Scientist: A tryptophan lies among the strands of this site, with leucine and histidine for company. What protein is it in?

Colleague: S-adenosylmethionine decarboxylase from Streptosporangium sandarakinum, possibly just one domain. All the structures and binding outcomes we discuss are computed, not measured.

Scientist: Here is the target: MPDGVVTPLHPSGLSRTGSRHVLAALHGVAETVVNDAAVLSDALQEALRHAGAPVIENAQQELPPGVAVLAWSASSHAIVHTWPSCRLVRADIVTCGPADAEQVLQMLMSRLQPQWTEQVLVSWPLGAIASPPAPDRRRHYQNHTSQLPASPLDSFRSPS

And the starting binder, with three helices: SNPLAEAQFQFLKKIMQRSKLSIETILAFALSLANVKADEAGEDYEEVYEELKEKIEEYAKENQ

A model of the two together, with the target as the first chain:
């Protein structure tokens, strides 16, 4: 699980629910799922709720080349967007408080059943209010099957 | 780049019209949307976000 993200450890064994921002690419999602905004919305809402972020509202729209789905709570939100021809779902998950962005992703993976997944944990630099948050470094998630895709993650933020 | 940012803005605009979320919340959604879309277009997510932010801020001023 440790990778390009430096996360301070809590000294007294406090909760590991400090994950605040996860970017992910879910590959090999069934075509019927990547084209179905209702299925995607239900999956995203369930994932947020299970991770402790009660959903207030959601939105969805066809947003070529696929669909976009957003759901939010008082302090957390997540967006997915799909590329049906590539069987790809990308997700951006942002949580505050007890909700854990990695838990949202795990539940989303359980619902969408990708063939493989990439993720990056994002650290929000202090004082970077006027610019989009960017990972200073990447964090590889722990993979019990040892399938941690590295190269497609680099295309997640093409420098070109 | 303008067509991509425009389509993304239209999605966010519908949310702004429907809900009473703060502009800071809408900008957080915009950043997340830019993050998931930017690599598809071959654009830096920062450029996509800045275009969205400008459109969002202009819309908010016009509809105060």
């Amino acid at each position: 699980m440790p990778d390009g993200v430096v996360t301070p450890l809590h000294p007294s064994g406090l909760s590991r629910t400090g994950s605040r921002h996860v970017l992910a690419a879910l590959h090999g999602v069934a075509e019927t799922v990547v084209n179905d905004a209702a299925v995607l919305s239900d999956a995203l809402q369930e994932a947020l709720r299970h991770a402790g972020a009660p959903v207030i509202e959601n939105a969805q729209q066809e947003l070529p080349p696929g669909v976009a789905v957003l759901a939010w709570s008082a302090s957390s939100h997540a967006i997915v967007h799909t590329w049906p021809s590539c069987r790809l779902v990308r997700a951006d998950i942002v949580t505050c408080g007890p909700a854990d962005a990695e838990q949202v992703l795990q539940m989303l993976m359980s619902r969408l059943q990708p063939q493989w997944t990439e993720q990056v944990l994002v650290s929000w630099p202090l004082g970077a209010i006027a610019s989009p948050p960017a990972p200073d470094r990447r964090r590889h998630y722990q993979n019990h099957t040892s399938q941690l895709p590295a190269s497609p993650l680099d295309s997640f933020r093409s420098p070109s | 780049s303008n067509p991509l940012a425009e389509a993304q803005f239209q999605f966010l605009k519908k949310i702004m019209q429907r809900s009473k979320l703060s502009i800071e919340t809408i900008l957080a959604f915009a950043l997340s949307l830019a993050n998931v879309k930017a690599d598809e277009a071959g654009e830096d997510y920062e450029e996509v976000y800045e275009e969205l932010k400008e459109k969002i801020e202009e819309y908010a001023k016009e509809n105060q």

That is our working design, and every swap is in the binder. Up, down or flat for serine in place of Gln8, valine in place of Phe11 and isoleucine in place of Tyr45?

Colleague: Far down, by prediction. In the first helix, Phe11 covers the target's Ala59, Gln60, Gln61, Ala68 and Leu70, whereas valine reaches only Gln61. Ser8 just grazes target Leu63, and the third helix loses Tyr45's hold on target Pro132 and Pro133. The smaller side chains probably leave too much surface uncovered.

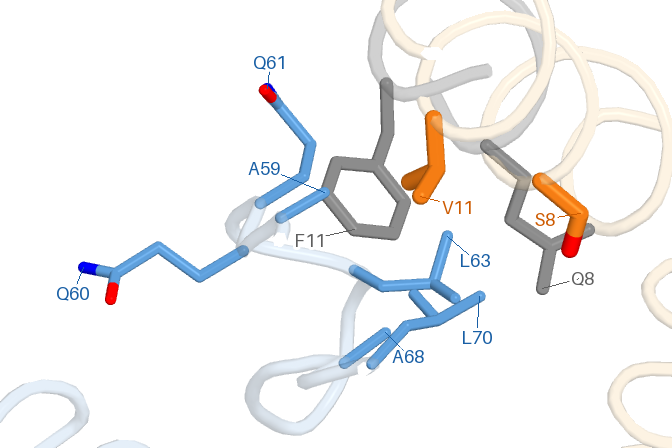
Valine in place of Phe11 and serine in place of Gln8 near target Gln61, Leu63 and Leu70, with old side chains gray, new ones orange and target residues blue. These views use one predicted model apiece and draw its polar contacts as dashes; the description keeps to bonds found in a majority of the models.

Scientist: Does the mutant with isoleucine in place of Leu33, threonine in place of Asn35, glutamine in place of Tyr45 and arginine in place of Lys53 bind more tightly?

Colleague: No, predicted binding is much weaker. The binder shifts, and position 33 trades target Ile79 for Leu63. Thr35 lacks asparagine's hydrogen bond to target Asp92, and Gln45 finds no lasting partner. Isoleucine and threonine branch near the backbone, which may sit awkwardly here in the second helix.

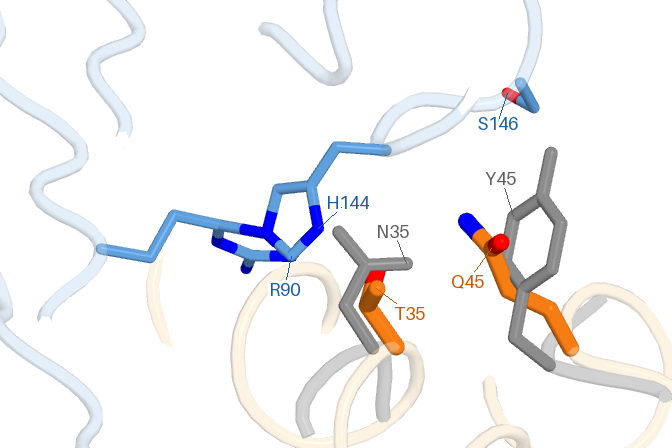
Threonine in place of Asn35 and glutamine in place of Tyr45, with target Arg90, His144 and Ser146.

Scientist: Can I safely order arginine in place of Ile15, leucine in place of Asp39 and aspartate in place of Glu50?

Colleague: No, expect a steep drop, with no reliable placement on the target. Ile15 normally rests against the target's Ala59 and Trp72, so a charge there is a plausible culprit. Asp39's contacts with the target's tail are also at stake.

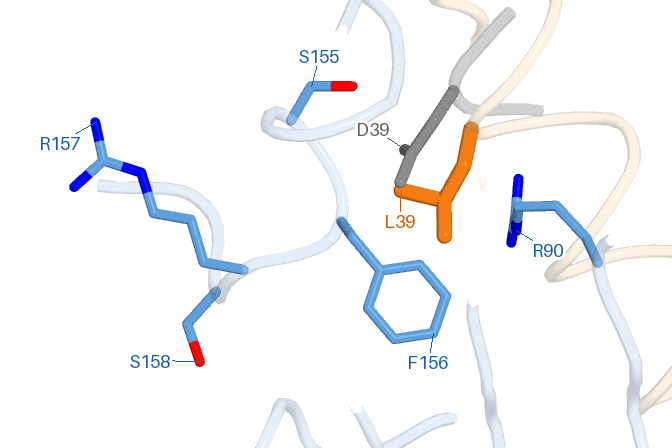
Leucine in place of Asp39, with target Ser155 and Phe156.

Scientist: What's the likely effect of methionine in place of Leu31, arginine in place of Ser32, phenylalanine in place of Asp39 and tryptophan in place of Tyr45?

Colleague: Likely a large loss, and the binding position becomes uncertain. Little Ser32 hydrogen-bonds to the target's His77 and Asp92. Arginine could complement that aspartate's charge but may not fit, though the other swaps cloud the cause.

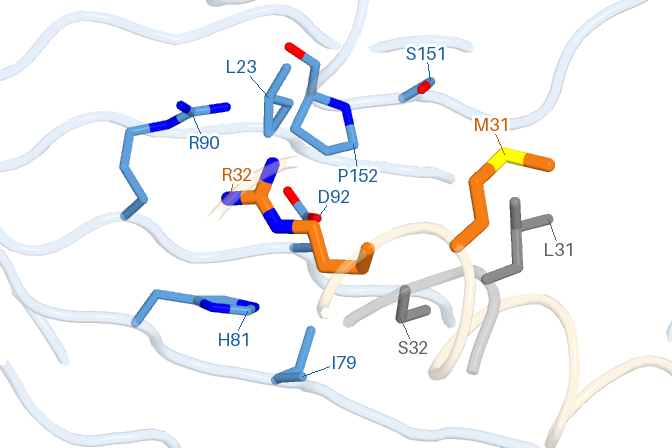
Arginine in place of Ser32 and methionine in place of Leu31, with target Leu23, Ile79 and Asp92.

Scientist: Which way does binding go with serine in place of Ala7, aspartate in place of Phe11, asparagine in place of Phe29 and proline in place of Asn35?

Colleague: Sharply down in the prediction, with no convincing complex. Phe29 lies against the target's Leu70, Trp72 and His77. Making both phenylalanines polar presumably strips away hydrophobic packing, and proline may bend the second helix.

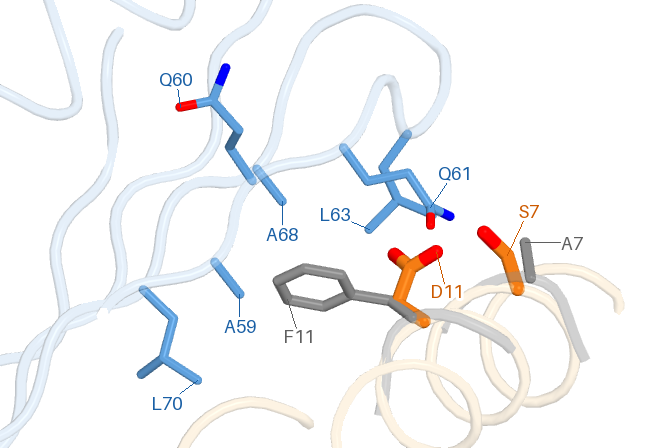
Aspartate in place of Phe11 and serine in place of Ala7, overlaid on the earlier pose by target Leu63, Ala68 and Leu70.

Scientist: Is binding tighter with threonine in place of Ala28, arginine in place of Leu31, histidine in place of Asp39 and phenylalanine in place of Glu50?

Colleague: No, predicted binding is essentially unchanged. Thr28 settles against target His77, and His39 moves along the target's tail to Ser158 and Pro159. Meanwhile position 31 leaves target Trp124, and binder Asn35 loses its bond to target Asp92. Gains and losses may cancel, and we keep the working design.

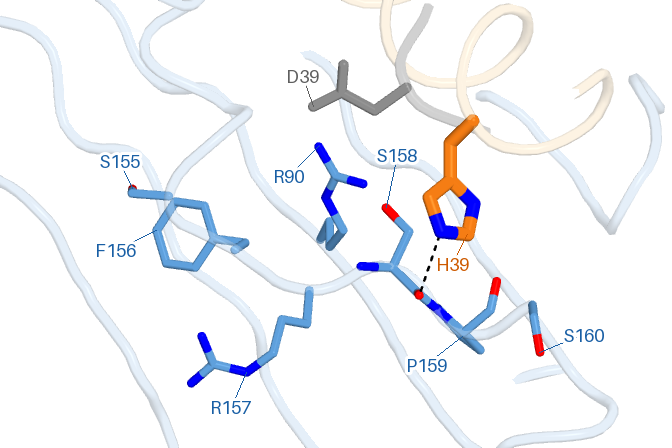
Histidine in place of Asp39, with target Phe156, Ser158 and Pro159.

Scientist: Could I order threonine in place of Leu31, leucine in place of Val36 and valine in place of Asp39 without losing binding?

Colleague: Yes, predicted binding holds steady, though nothing is carried forward. Leu36 keeps valine's contacts with the target's Ile79, Arg90, Ala91 and Asp92, giving up His81. Thr31 finds the target's Leu9, His10 and Pro11, and Val39 leans on its Phe156. Positions 31 and 39 seem adaptable.

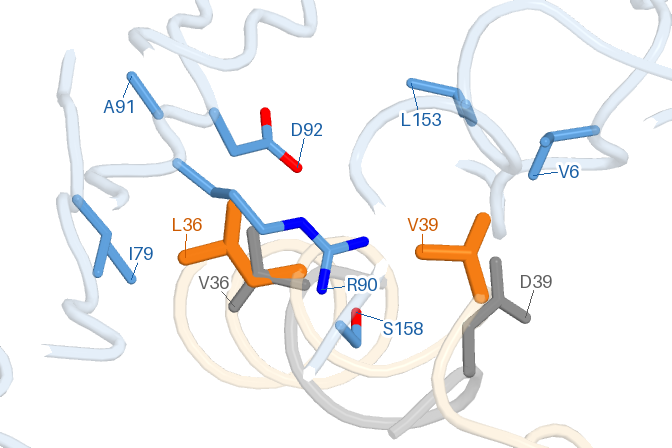
Leucine in place of Val36 and valine in place of Asp39, with target Ile79, Arg90 and Asp92.

Scientist: What should I expect from isoleucine in place of Ala7, tyrosine in place of Glu40 and asparagine in place of Glu46?

Colleague: Likely no real change, so the working design stays. Ile7 meets target Leu63 more fully, Tyr40 lies against target Arg90 instead of bonding to Trp83, and position 46 leaves target Pro132. Glu40's hydrogen bond appears dispensable.

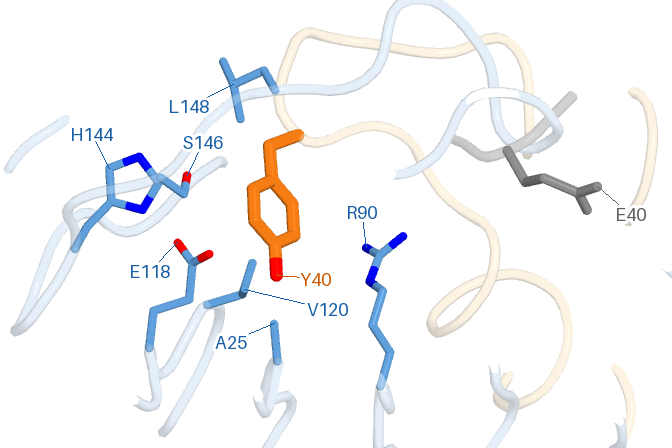
Tyrosine in place of Glu40, with target Arg90, Glu118 and Val120.

Scientist: Up, down or flat for arginine in place of Gln8, tyrosine in place of Phe11 and tryptophan in place of Phe29?

Colleague: Far down, with no dependable arrangement predicted. Both phenylalanines normally touch target Leu70, and their replacements are still aromatic. An extra hydroxyl or a larger ring may be too much, although a new charge beside target Leu63 could also hurt.

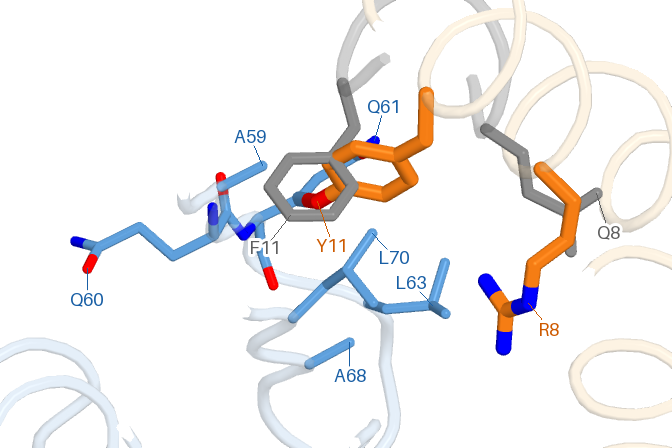
Tyrosine in place of Phe11 and arginine in place of Gln8, with target Gln61, Leu63 and Leu70.

Scientist: Do alanine in place of Leu31, threonine in place of Ser32 and glutamine in place of Val36 tighten binding?

Colleague: No, it is predicted to be far weaker, and the fit is unresolved. Glutamine brings a polar group to where valine meets the target's Ile79 and Ala91, and threonine's methyl may crowd the bonds to its His77 and Asp92. Either could be responsible.

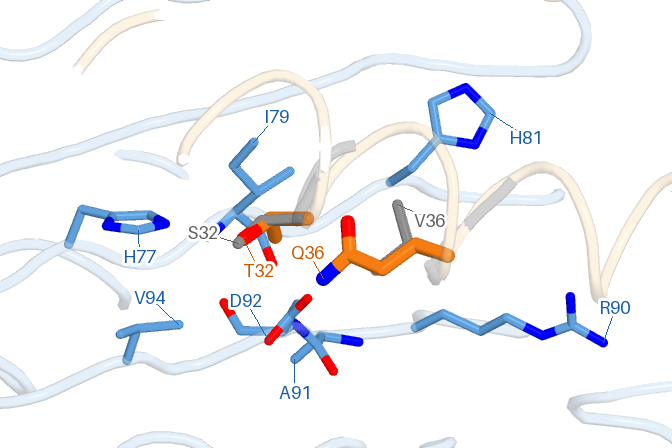
Glutamine in place of Val36 and threonine in place of Ser32, overlaid on the earlier pose by target His77, Ile79 and Asp92.

Scientist: Is it safe to order arginine in place of Phe11, valine in place of Ile15, aspartate in place of Leu21 and tyrosine in place of Lys37?

Colleague: No, binding likely falls heavily, and no trustworthy complex emerges. Ile15 and the loop residue Leu21 both cover target Trp72, and Lys37 bonds to target Pro64 and His81. Putting charges at two hydrophobic contacts is probably costly.

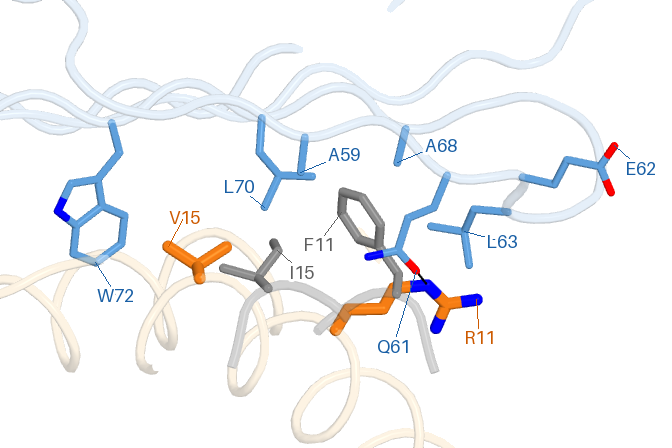
Arginine in place of Phe11 and valine in place of Ile15, with target Ala59, Leu70 and Trp72.

Scientist: What's the likely effect of phenylalanine in place of Lys14, valine in place of Ile15 and leucine in place of Phe29?

Colleague: Likely a severe loss, with the binder's position in doubt. Phenylalanine cannot make Lys14's hydrogen bond to target Gln61, and the other swaps shrink side chains touching target Trp72. Being hydrophobic may not suffice without the right shape.

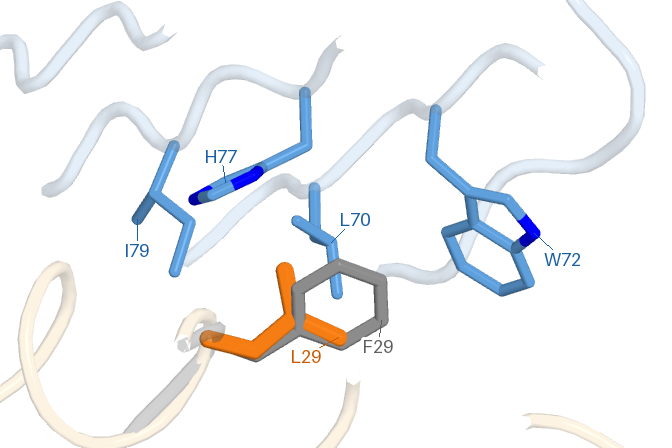
Leucine in place of Phe29, overlaid on the earlier pose by target Leu70, Trp72 and His77.

Scientist: Up, down or flat for lysine in place of Arg18, valine in place of Leu33, leucine in place of Glu40 and leucine in place of Tyr45?

Colleague: Down, in the prediction. Lys18 keeps the charge but loses the salt bridge to target Glu57, and Leu45 makes no lasting contact. Val33 retains target Ile79 and Leu40 meets target Trp83 and Arg90, but the binder shifts and its Ile15 leaves target Trp72.

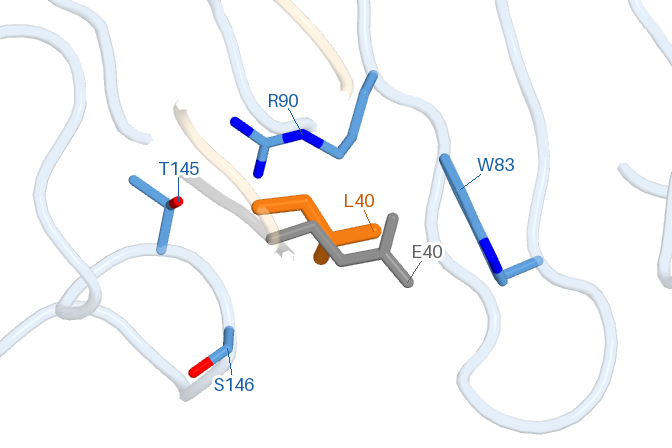
Leucine in place of Glu40, with target Trp83 and Arg90.

Scientist: Does leucine in place of Asn35, with serine in place of Lys37 and proline in place of Glu40, bind more tightly?

Colleague: Yes, predicted binding is tighter, and this becomes the working design. Leu35 stays against target Leu23 and trades the Asp92 bond for a backbone bond to target Arg90. Ser37 keeps a hydrogen bond to target His81, while Pro40 has no steady partner. Less bulk may let the helix reseat, but no swap can be credited alone.

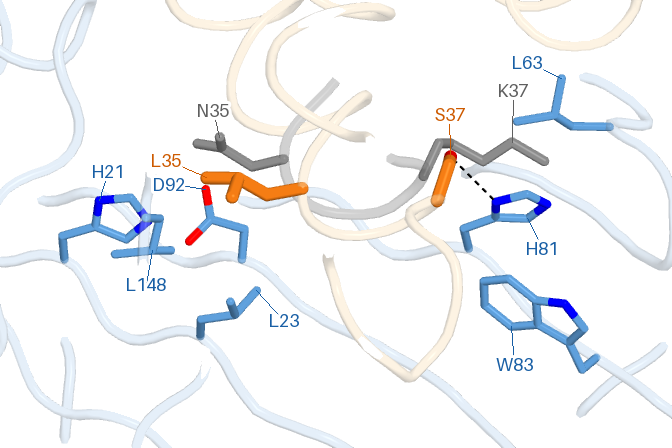
Leucine in place of Asn35 and serine in place of Lys37, with target Leu23, His81 and Asp92.

Scientist: On that background, can I safely order serine in place of Ala28, isoleucine in place of Val36, methionine in place of Ala41 and glutamate in place of Tyr45?

Colleague: Yes, predicted binding improves, and the working design takes all four. Ile36 keeps valine's contacts and adds target Val80. Met41 reaches the target's Pro65 and Trp83, which alanine does not, and Pro40 now meets Trp83 too. Ser28 and Glu45 only graze the target, but Tyr45 has already lost its contacts in this background. Fuller hydrophobic packing is a reasonable explanation.

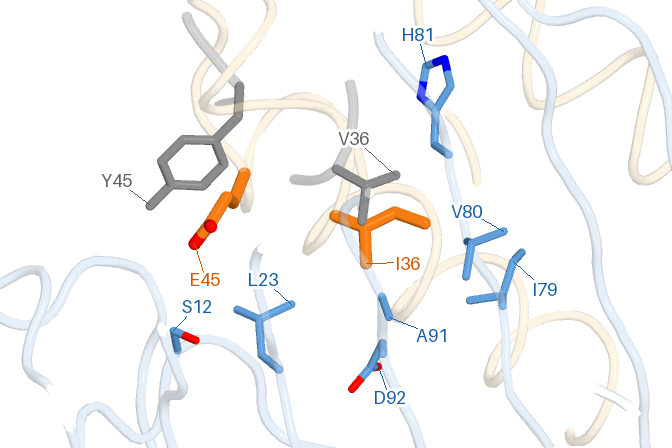
Isoleucine in place of Val36 and glutamate in place of Tyr45, with target Ile79, Val80 and His81.

Scientist: What is likely with asparagine in place of Phe11, leucine in place of Phe29 and threonine in place of Leu31?

Colleague: Likely a large loss, with no credible docked position. Thr31 appears in an earlier mutant that holds steady, so suspicion falls on removing the rings around target Leu70.

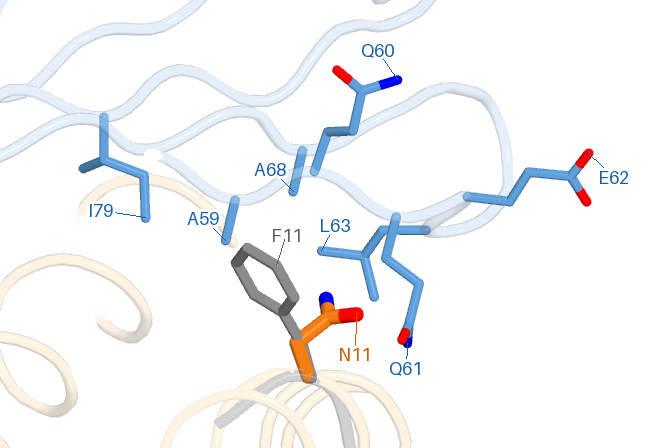
Asparagine in place of Phe11, overlaid on the earlier pose by target Ala59, Gln61 and Ala68.

Scientist: Up, down or flat for lysine in place of Leu27, leucine in place of Ser37 and methionine in place of Tyr49?

Colleague: Predicted down. Leu37 touches the target's His81 and Trp83 but cannot make serine's hydrogen bond, and binder Gln8 leaves target Leu63. Positions 27 and 49 hardly meet the target, so the lost bond may matter, though effects on the binder's own fold remain possible.

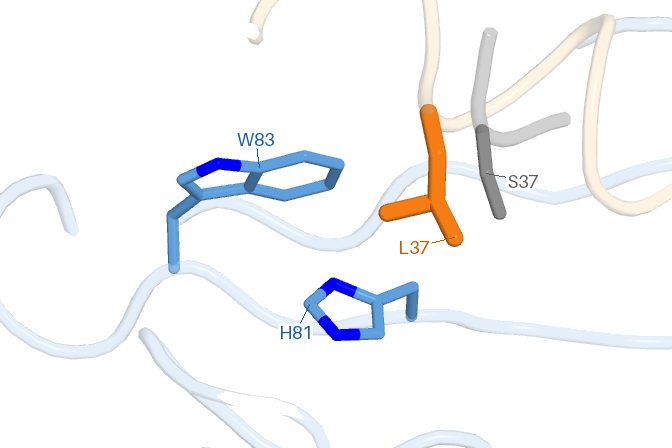
Leucine in place of Ser37, with target His81 and Trp83.

Scientist: Which design comes out best overall?

Colleague: The one carrying Ser28, Leu35, Ile36, Ser37, Pro40, Met41 and Glu45. Its interface is confidently modelled, and its predicted binding is far better than at the start: SNPLAEAQFQFLKKIMQRSKLSIETILSFALSLALISADPMGEDEEEVYEELKEKIEEYAKENQ

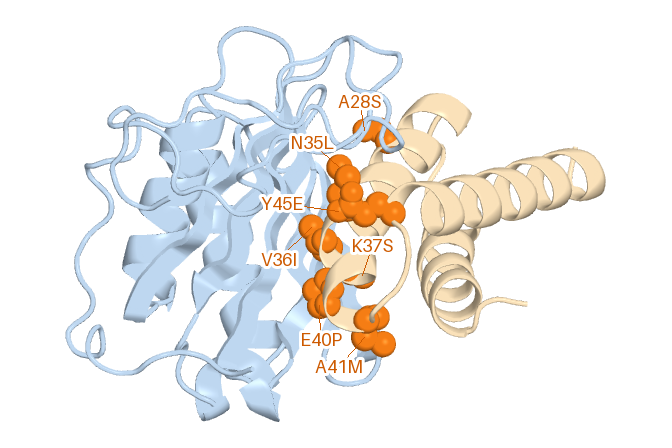
The whole final complex, with the target pale blue, the binder pale orange and side chains that differ from the start as orange spheres.

Scientist: So what does this target want from a binder?

Colleague: The predictions favor hydrophobic cover across its strands: phenylalanine at binder positions 11 and 29 around target Leu70, with Ile15 and Leu21 against target Trp72. In the second helix they favor Leu33 and Ile36 over target Ile79, Leu35 alongside, and Pro40 and Met41 at target Trp83. Small hydrogen-bonding serines suit position 32, facing target His77 and Asp92, and position 37, facing target His81. Positions 31 and 39 look more forgiving.

Avoid replacing either phenylalanine, shrinking or charging Ile15, enlarging Ser32 or making position 36 polar. Every mutant with such a swap is predicted to bind far worse, although each carries other swaps too.